Engineer: The target is an NlpC/P60 domain-containing protein from the Terrabacteria group.

Target sequence: MDYLKYFQNQKYELGKYDCWTFIQDVYKTERNITLPDVPVFNETNEGYLKSNIRHVQQSKPVRGSLVFVRTKEYNHVGYAISESEYMHKTSKTGVVISRIPKNAEFFEILS

Starting minibinder sequence: SEEEARELLIYIYEYVSEYEEEDDEELFSLFRNAQKKIAEKGFTEEILEIFREKLKEAENMEKEERKKFLKSFFREIISN

Analyst: All structures here, and all effects on binding, are computed rather than measured.

Engineer: The first trial is Y13P/R32F. What do the original residues touch, and what happens?

Analyst: Binder Tyr13, in helix 1, lies against target Thr93, Val96 and Ser98. Binder Arg32, in helix 2, hydrogen-bonds to the backbone of target Lys92 and touches Thr93 and Gly94. With both replaced, predicted binding is much weaker, and no reliable pose emerges. Proline may disrupt the helix, and a phenylalanine side chain cannot donate that hydrogen bond, but their effects cannot be separated.

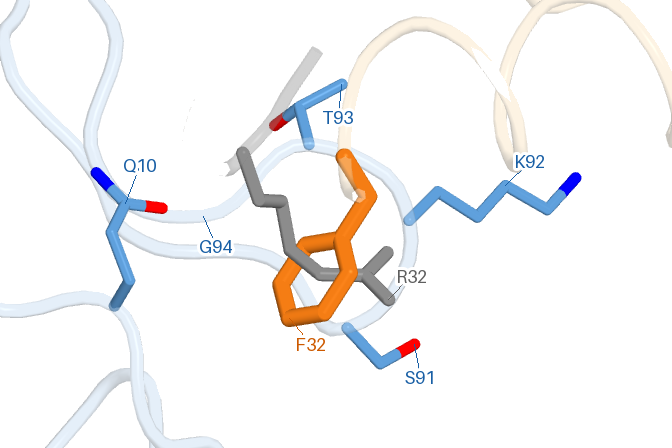
R32F beside target Lys92, Thr93 and Gly94, with the old side chain gray, the new one orange and target residues blue. Only one of the repeated predictions is pictured each time, with dashes for its possible hydrogen bonds; the discussion ignores those that don't recur across predictions.

Engineer: What about E20Q/R32L?

Analyst: Binder Glu20, in helix 1, only grazes target Lys92 and Thr93, while binder Arg32 has its bond to the target backbone. Computed binding goes down sharply, leaving the binder's placement uncertain. Losing arginine is a plausible cause, since both trials share it, though neither isolates it.

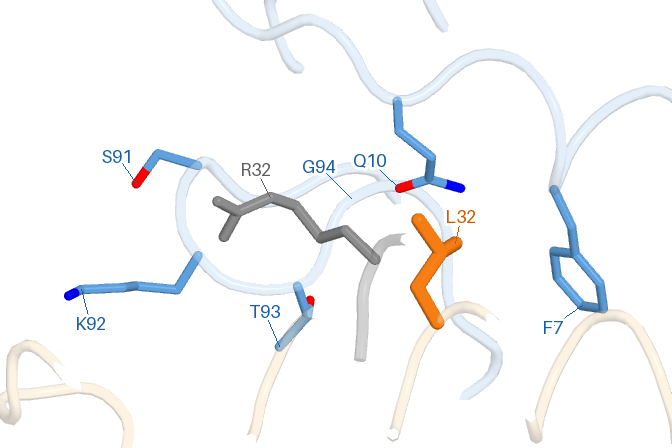
R32L with the target loop from Ser91 to Gly94.

Engineer: How does F31Y/K63P fare?

Analyst: Binder Phe31, in helix 2, rests on target Thr93 and Val96, and binder Lys63, in helix 4, has no persistent target contact. The pair is predicted to be advantageous and enters the parent sequence. Tyr31 touches only target Thr93, Pro63 makes no lasting contact, and binder Gln35 loses a hydrogen bond to the Thr93 backbone. These contacts do not explain the gain, and either mutation could be responsible.

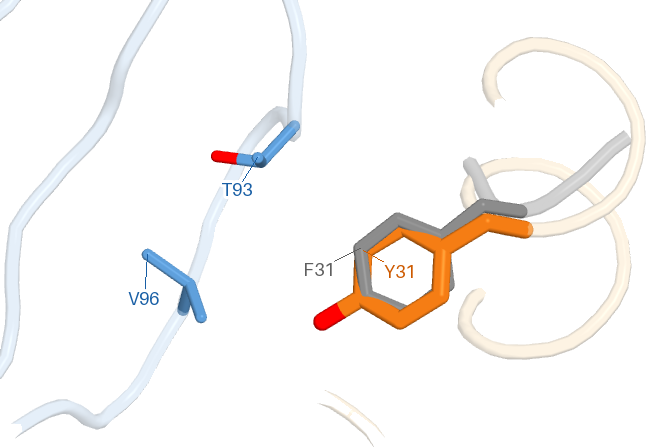
F31Y next to target Thr93 and Val96.

Engineer: What does Y13F do to this new parent sequence?

Analyst: It removes just the hydroxyl from the binder ring that meets target Thr93, Val96 and Ser98. Predicted binding is far weaker. Phe13 touches the same residues, so the contacts offer no explanation. The hydroxyl evidently matters to the prediction, perhaps because it suits the polar surroundings of threonine and serine.

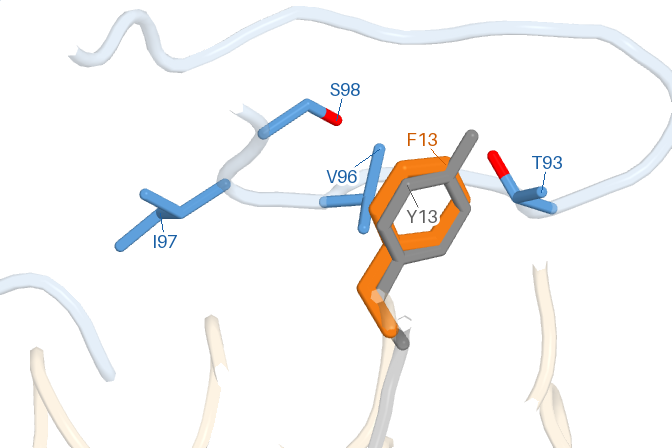
Y13F alongside target Thr93, Val96 and Ser98.

Engineer: And R32N alone?

Analyst: In the parent sequence, binder Arg32 bonds to the backbone of target Lys92 and leans on Thr93. The mutation is predicted to be very damaging, with no dependable bound arrangement. Asparagine can donate hydrogen bonds, but it is much shorter and uncharged. This suggests that the target loop favors arginine's reach, its charged guanidinium group, or both.

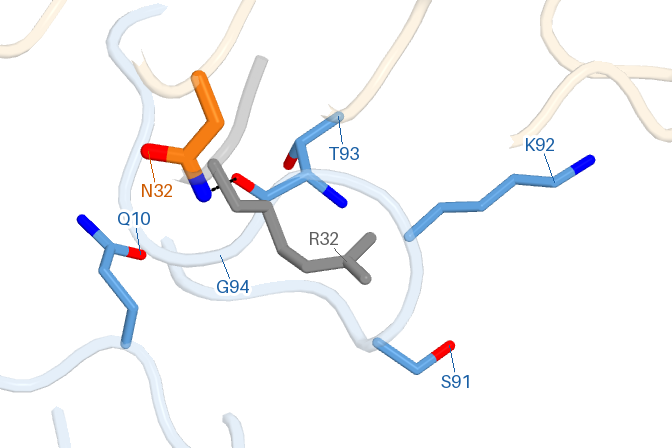
R32N near target Gln10, Lys92 and Thr93.

Engineer: What happens with E21F?

Analyst: Binder Glu21, in helix 1, makes only glancing contact with target Lys92. Computed binding drops steeply, and the binder cannot be placed with confidence. So faint a contact hardly accounts for that. Possibly the negative charge helps attract the lysine from a distance, which an aromatic ring would not replace.

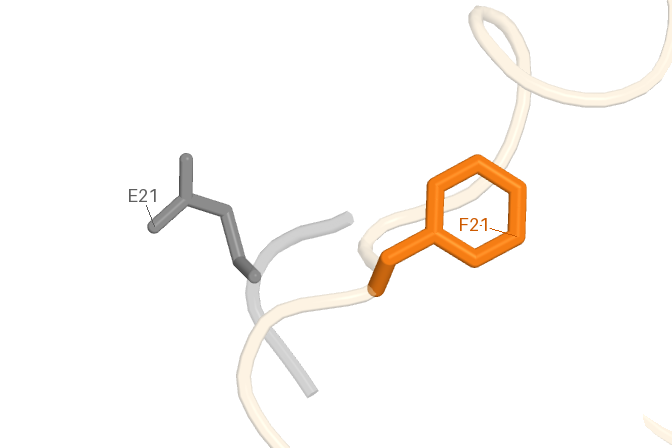
E21F on the binder, with no target residue near enough to be drawn.

Engineer: How about I10E?

Analyst: Binder Ile10, in helix 1, sits against Glu85 and Ile97 on the target's strands. Predicted binding becomes much weaker, and there is no trustworthy pose to inspect. The mutation probably removes hydrophobic contact with target Ile97 while bringing a negative charge up to target Glu85, which would repel it.

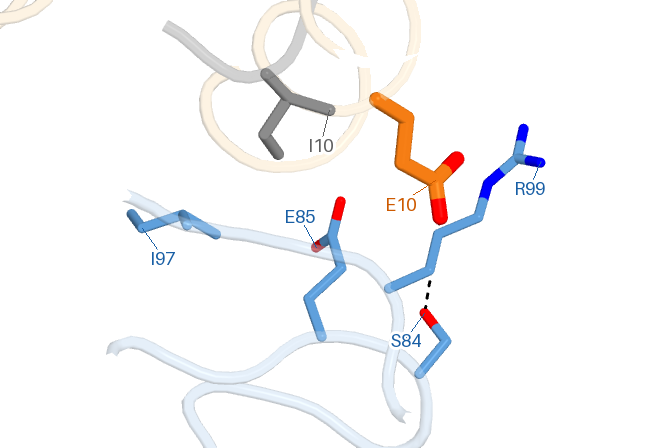
I10E with target Glu85, Ile97 and Arg99.

Engineer: What comes of A39Y?

Analyst: Binder Ala39, in helix 2, nestles against Phe7 and Gln8 in a target helix. Computed binding goes down, though less severely than with I10E. Tyr39 reaches target Tyr3, Leu4 and Phe7, and binder Arg32 picks up target Gln10. However, binder Arg6 loses target Tyr3, binder Leu9 loses target Phe7, and the backbone of binder Glu20 loses its hydrogen bond to target Lys92. The large ring seems to make its own contacts at the expense of the wider fit.

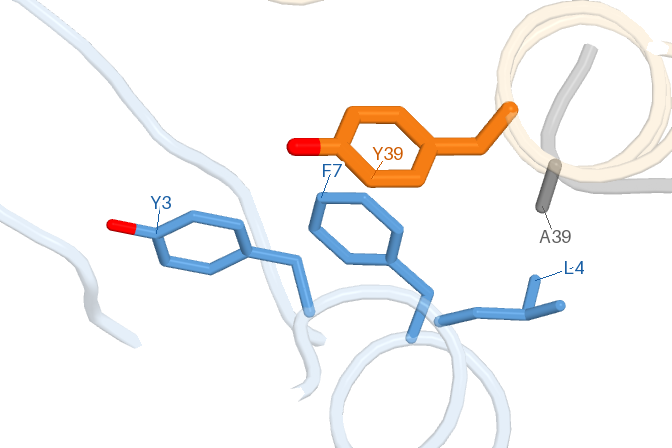
A39Y by target Tyr3, Leu4 and Phe7, with the old binder overlaid on the new pose.

Engineer: What is the result of I10F/R32K?

Analyst: Binder Ile10 contacts target Glu85 and Ile97, and binder Arg32 engages target Lys92 and Thr93. The combination is predicted to be highly damaging and yields no credible pose, although one position stays hydrophobic and the other positive. Phenylalanine may be too bulky, or lysine may miss arginine's hydrogen-bonding geometry. This trial cannot distinguish them.

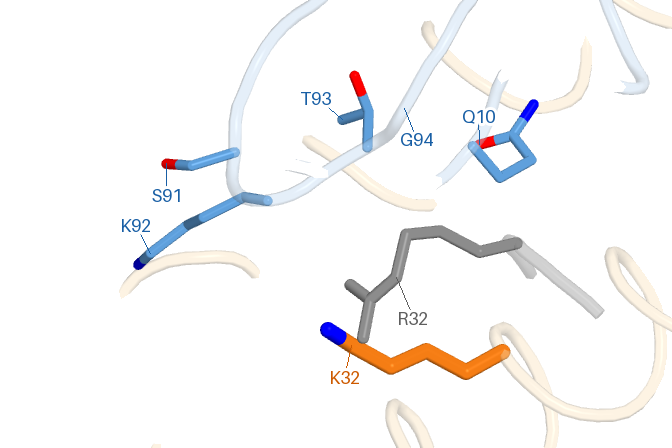
R32K beside target Ser91, Lys92, Thr93 and Gly94.

Engineer: And E22D/Q35F?

Analyst: Binder Glu22, in helix 1, uses its backbone to hydrogen-bond to target Lys92, while binder Gln35, in helix 2, lies on target Phe7. Predicted binding is far weaker. Asp22 has no consistent target contact, and Phe35 still meets Phe7. The shorter acid could alter the end of helix 1, or the rigid ring could fit poorly.

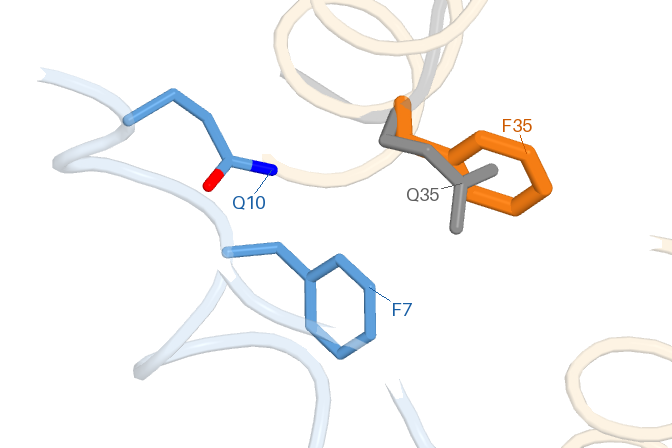
Q35F near target Phe7 and Gln10.

Engineer: What about Q35M?

Analyst: This replaces the same binder glutamine on target Phe7, with no accompanying mutation. Computed binding goes up, so Met35 joins the parent sequence. It also touches Phe7, and the likely gain is in the quality of that contact. Methionine is less polar than glutamine and, unlike phenylalanine, flexible enough to mold itself to an aromatic ring.

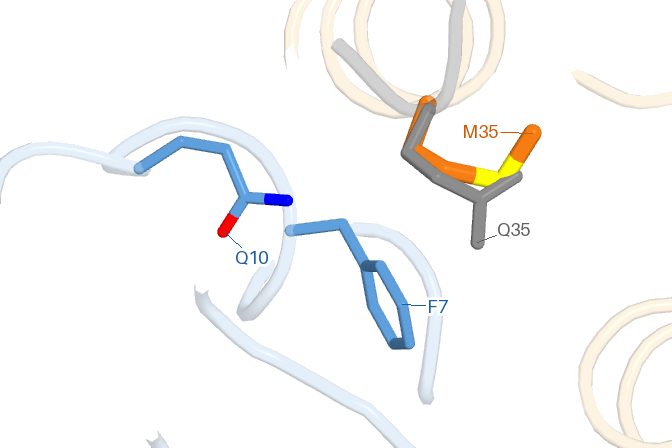
Q35M near target Phe7 and Gln10.

Engineer: How does Y19E/F28W turn out?

Analyst: Binder Tyr19, in helix 1, just brushes target Lys92, and binder Phe28, in helix 2, rests against target Lys92 and Thr93. Together the mutations make predicted binding much weaker. Glu19 keeps no regular contact, while Trp28 retains the old partners. Binder Arg6 gains target Ile97, but binder Leu9 loses target Leu4, and the backbone bond from binder Glu20 to target Lys92 disappears. Tryptophan may crowd the loop, although losing the tyrosine could matter as much.

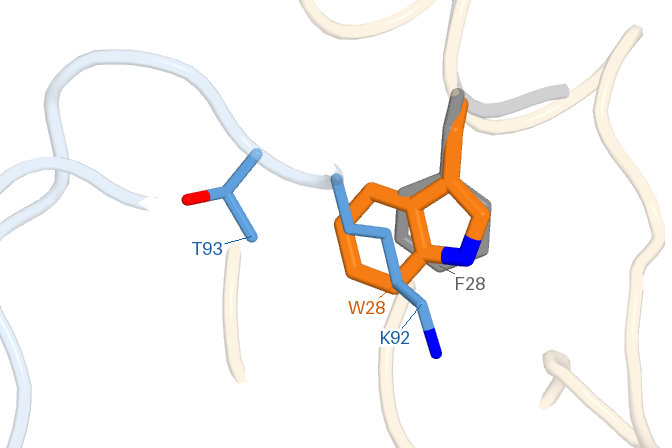
F28W with target Lys92 and Thr93.

Engineer: What does E2Y/F28D do?

Analyst: Binder Glu2, early in helix 1, touches target Met1 and hydrogen-bonds to its backbone. Binder Phe28 lies on target Lys92 and Thr93. Computed binding falls a long way, with no well-defined complex. Aspartate offers little nonpolar surface and is a poor helix former, which may explain it, but the tyrosine cannot be ruled out.

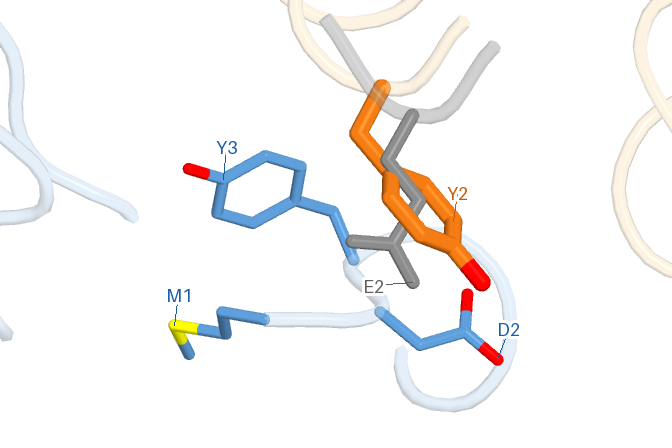
E2Y beside target Met1, Asp2 and Tyr3.

Engineer: And Y31R?

Analyst: Binder Tyr31 sits on target Thr93. Replacing it is predicted to be severely damaging, and the pose becomes unreliable. Both phenylalanine and tyrosine support a modelled complex here, so an aromatic ring probably provides a surface that flexible, charged arginine cannot.

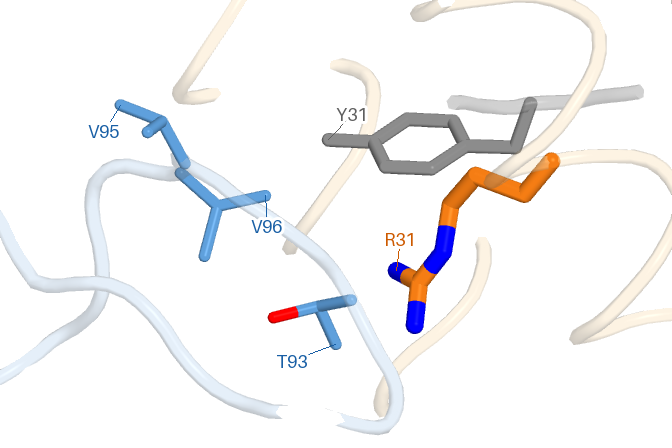
Y31R with target Thr93, Val95 and Val96.

Engineer: What happens with E2N?

Analyst: Binder Glu2 has its contact with target Met1, including the bond to its backbone. Predicted binding is stronger, and the parent sequence takes on Asn2. Asparagine preserves those interactions and also touches target Tyr3, while binder Ala5 now meets target Leu4. A short, neutral side chain may let the helix settle closer, and it may relieve repulsion from target Asp2.

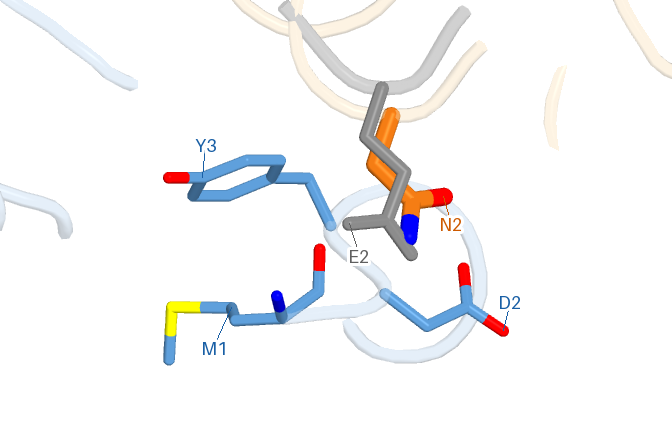
E2N beside target Met1, Asp2 and Tyr3.

Engineer: How about E20S/I38P?

Analyst: The backbone of binder Glu20 hydrogen-bonds to target Lys92, and binder Ile38, in helix 2, scarcely reaches target Leu4. Computed binding goes down greatly. Neither new residue holds a target contact, and the binder shifts. Its Asn2 bonds to the backbone of target Tyr3 and no longer rests on Met1. Binder Leu9 trades target Leu4 for Tyr3, binder Leu8 gains target Phe7, and binder Arg6 leaves target Ile81. Proline may distort helix 2, though the serine's share is unknown.

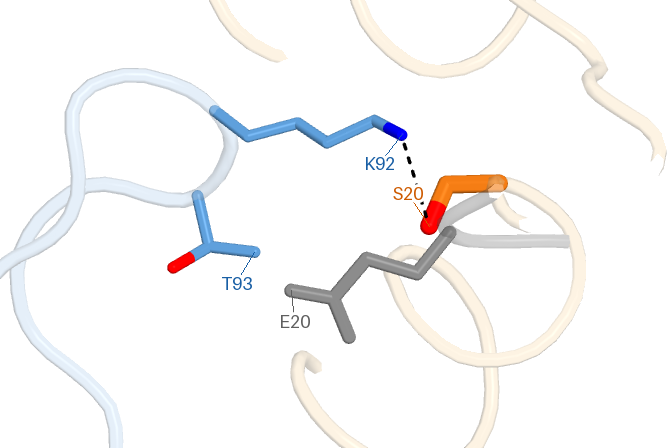
E20S next to target Lys92 and Thr93.

Engineer: What comes of F28L/F51M?

Analyst: Binder Phe28 contacts target Lys92 and Thr93, whereas binder Phe51, in helix 3, has no sustained target contact. The pair is predicted to be advantageous, and both mutations are kept. Leu28 touches only Lys92, and Met51 gains no stable contact. Binder Glu20 now rests on target Thr93, and binder Asp23 forms a salt bridge with target Lys92. The backbone bonds from binder Glu20 and Glu22 to that lysine vanish, so they appear dispensable. The smaller leucine may make room for the salt bridge, but an indirect effect of Met51 is also possible.

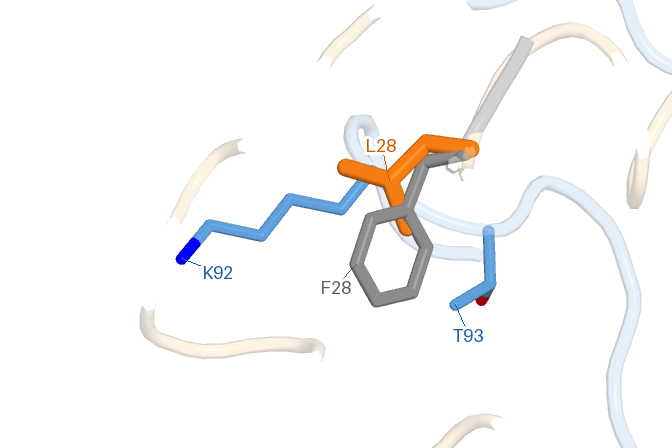
F28L with target Lys92 and Thr93.

Engineer: Which design is best overall?

Analyst: The one carrying E2N/F28L/F31Y/Q35M/F51M/K63P, whose predicted binding is far stronger than the starting design's and whose interface is modelled with confidence.

Final sequence: SNEEARELLIYIYEYVSEYEEEDDEELLSLYRNAMKKIAEKGFTEEILEIMREKLKEAENMEPEERKKFLKSFFREIISN

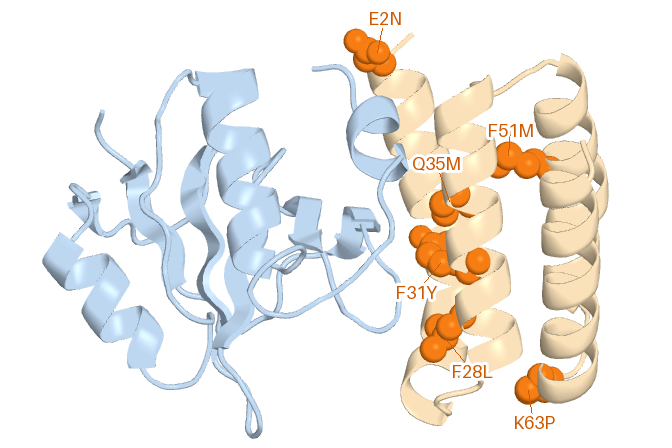
The whole final complex, with the target pale blue, the binder pale orange and side chains that differ from the start as orange spheres.

Engineer: What does this target want from a binder?

Analyst: The predictions favor a close, mostly nonpolar fit around target Leu4 and Phe7, supplied by binder Ala5, Leu9, Met35, Ala39 and Phe43. Flexible methionine suits position 35, and small alanine beats tyrosine at 39. At binder position 2, a short, neutral hydrogen-bonding side chain suits target Met1.

On the target's strands, they favor hydrophobic binder Ile10 against Glu85 and Ile97, and binder Tyr13, hydroxyl included, against Val96 and Ser98. Binder Arg6 forms a salt bridge with target Glu85, although no trial tests it.

At the target loop bearing Lys92 and Thr93, the favored binder has arginine at 32 to reach the backbone, an aromatic ring at 31, and acidic Glu21 and Asp23 to pair with the lysine. Leucine appears to suit position 28, though it is tried only together with F51M.

The predictions argue against shortening binder Arg32, removing the hydroxyl at 13, placing an acid at 10 or arginine at 31, and adding an aromatic ring at 21 or 39. Prolines within the two contacting helices also look risky, though that evidence comes only from paired mutations.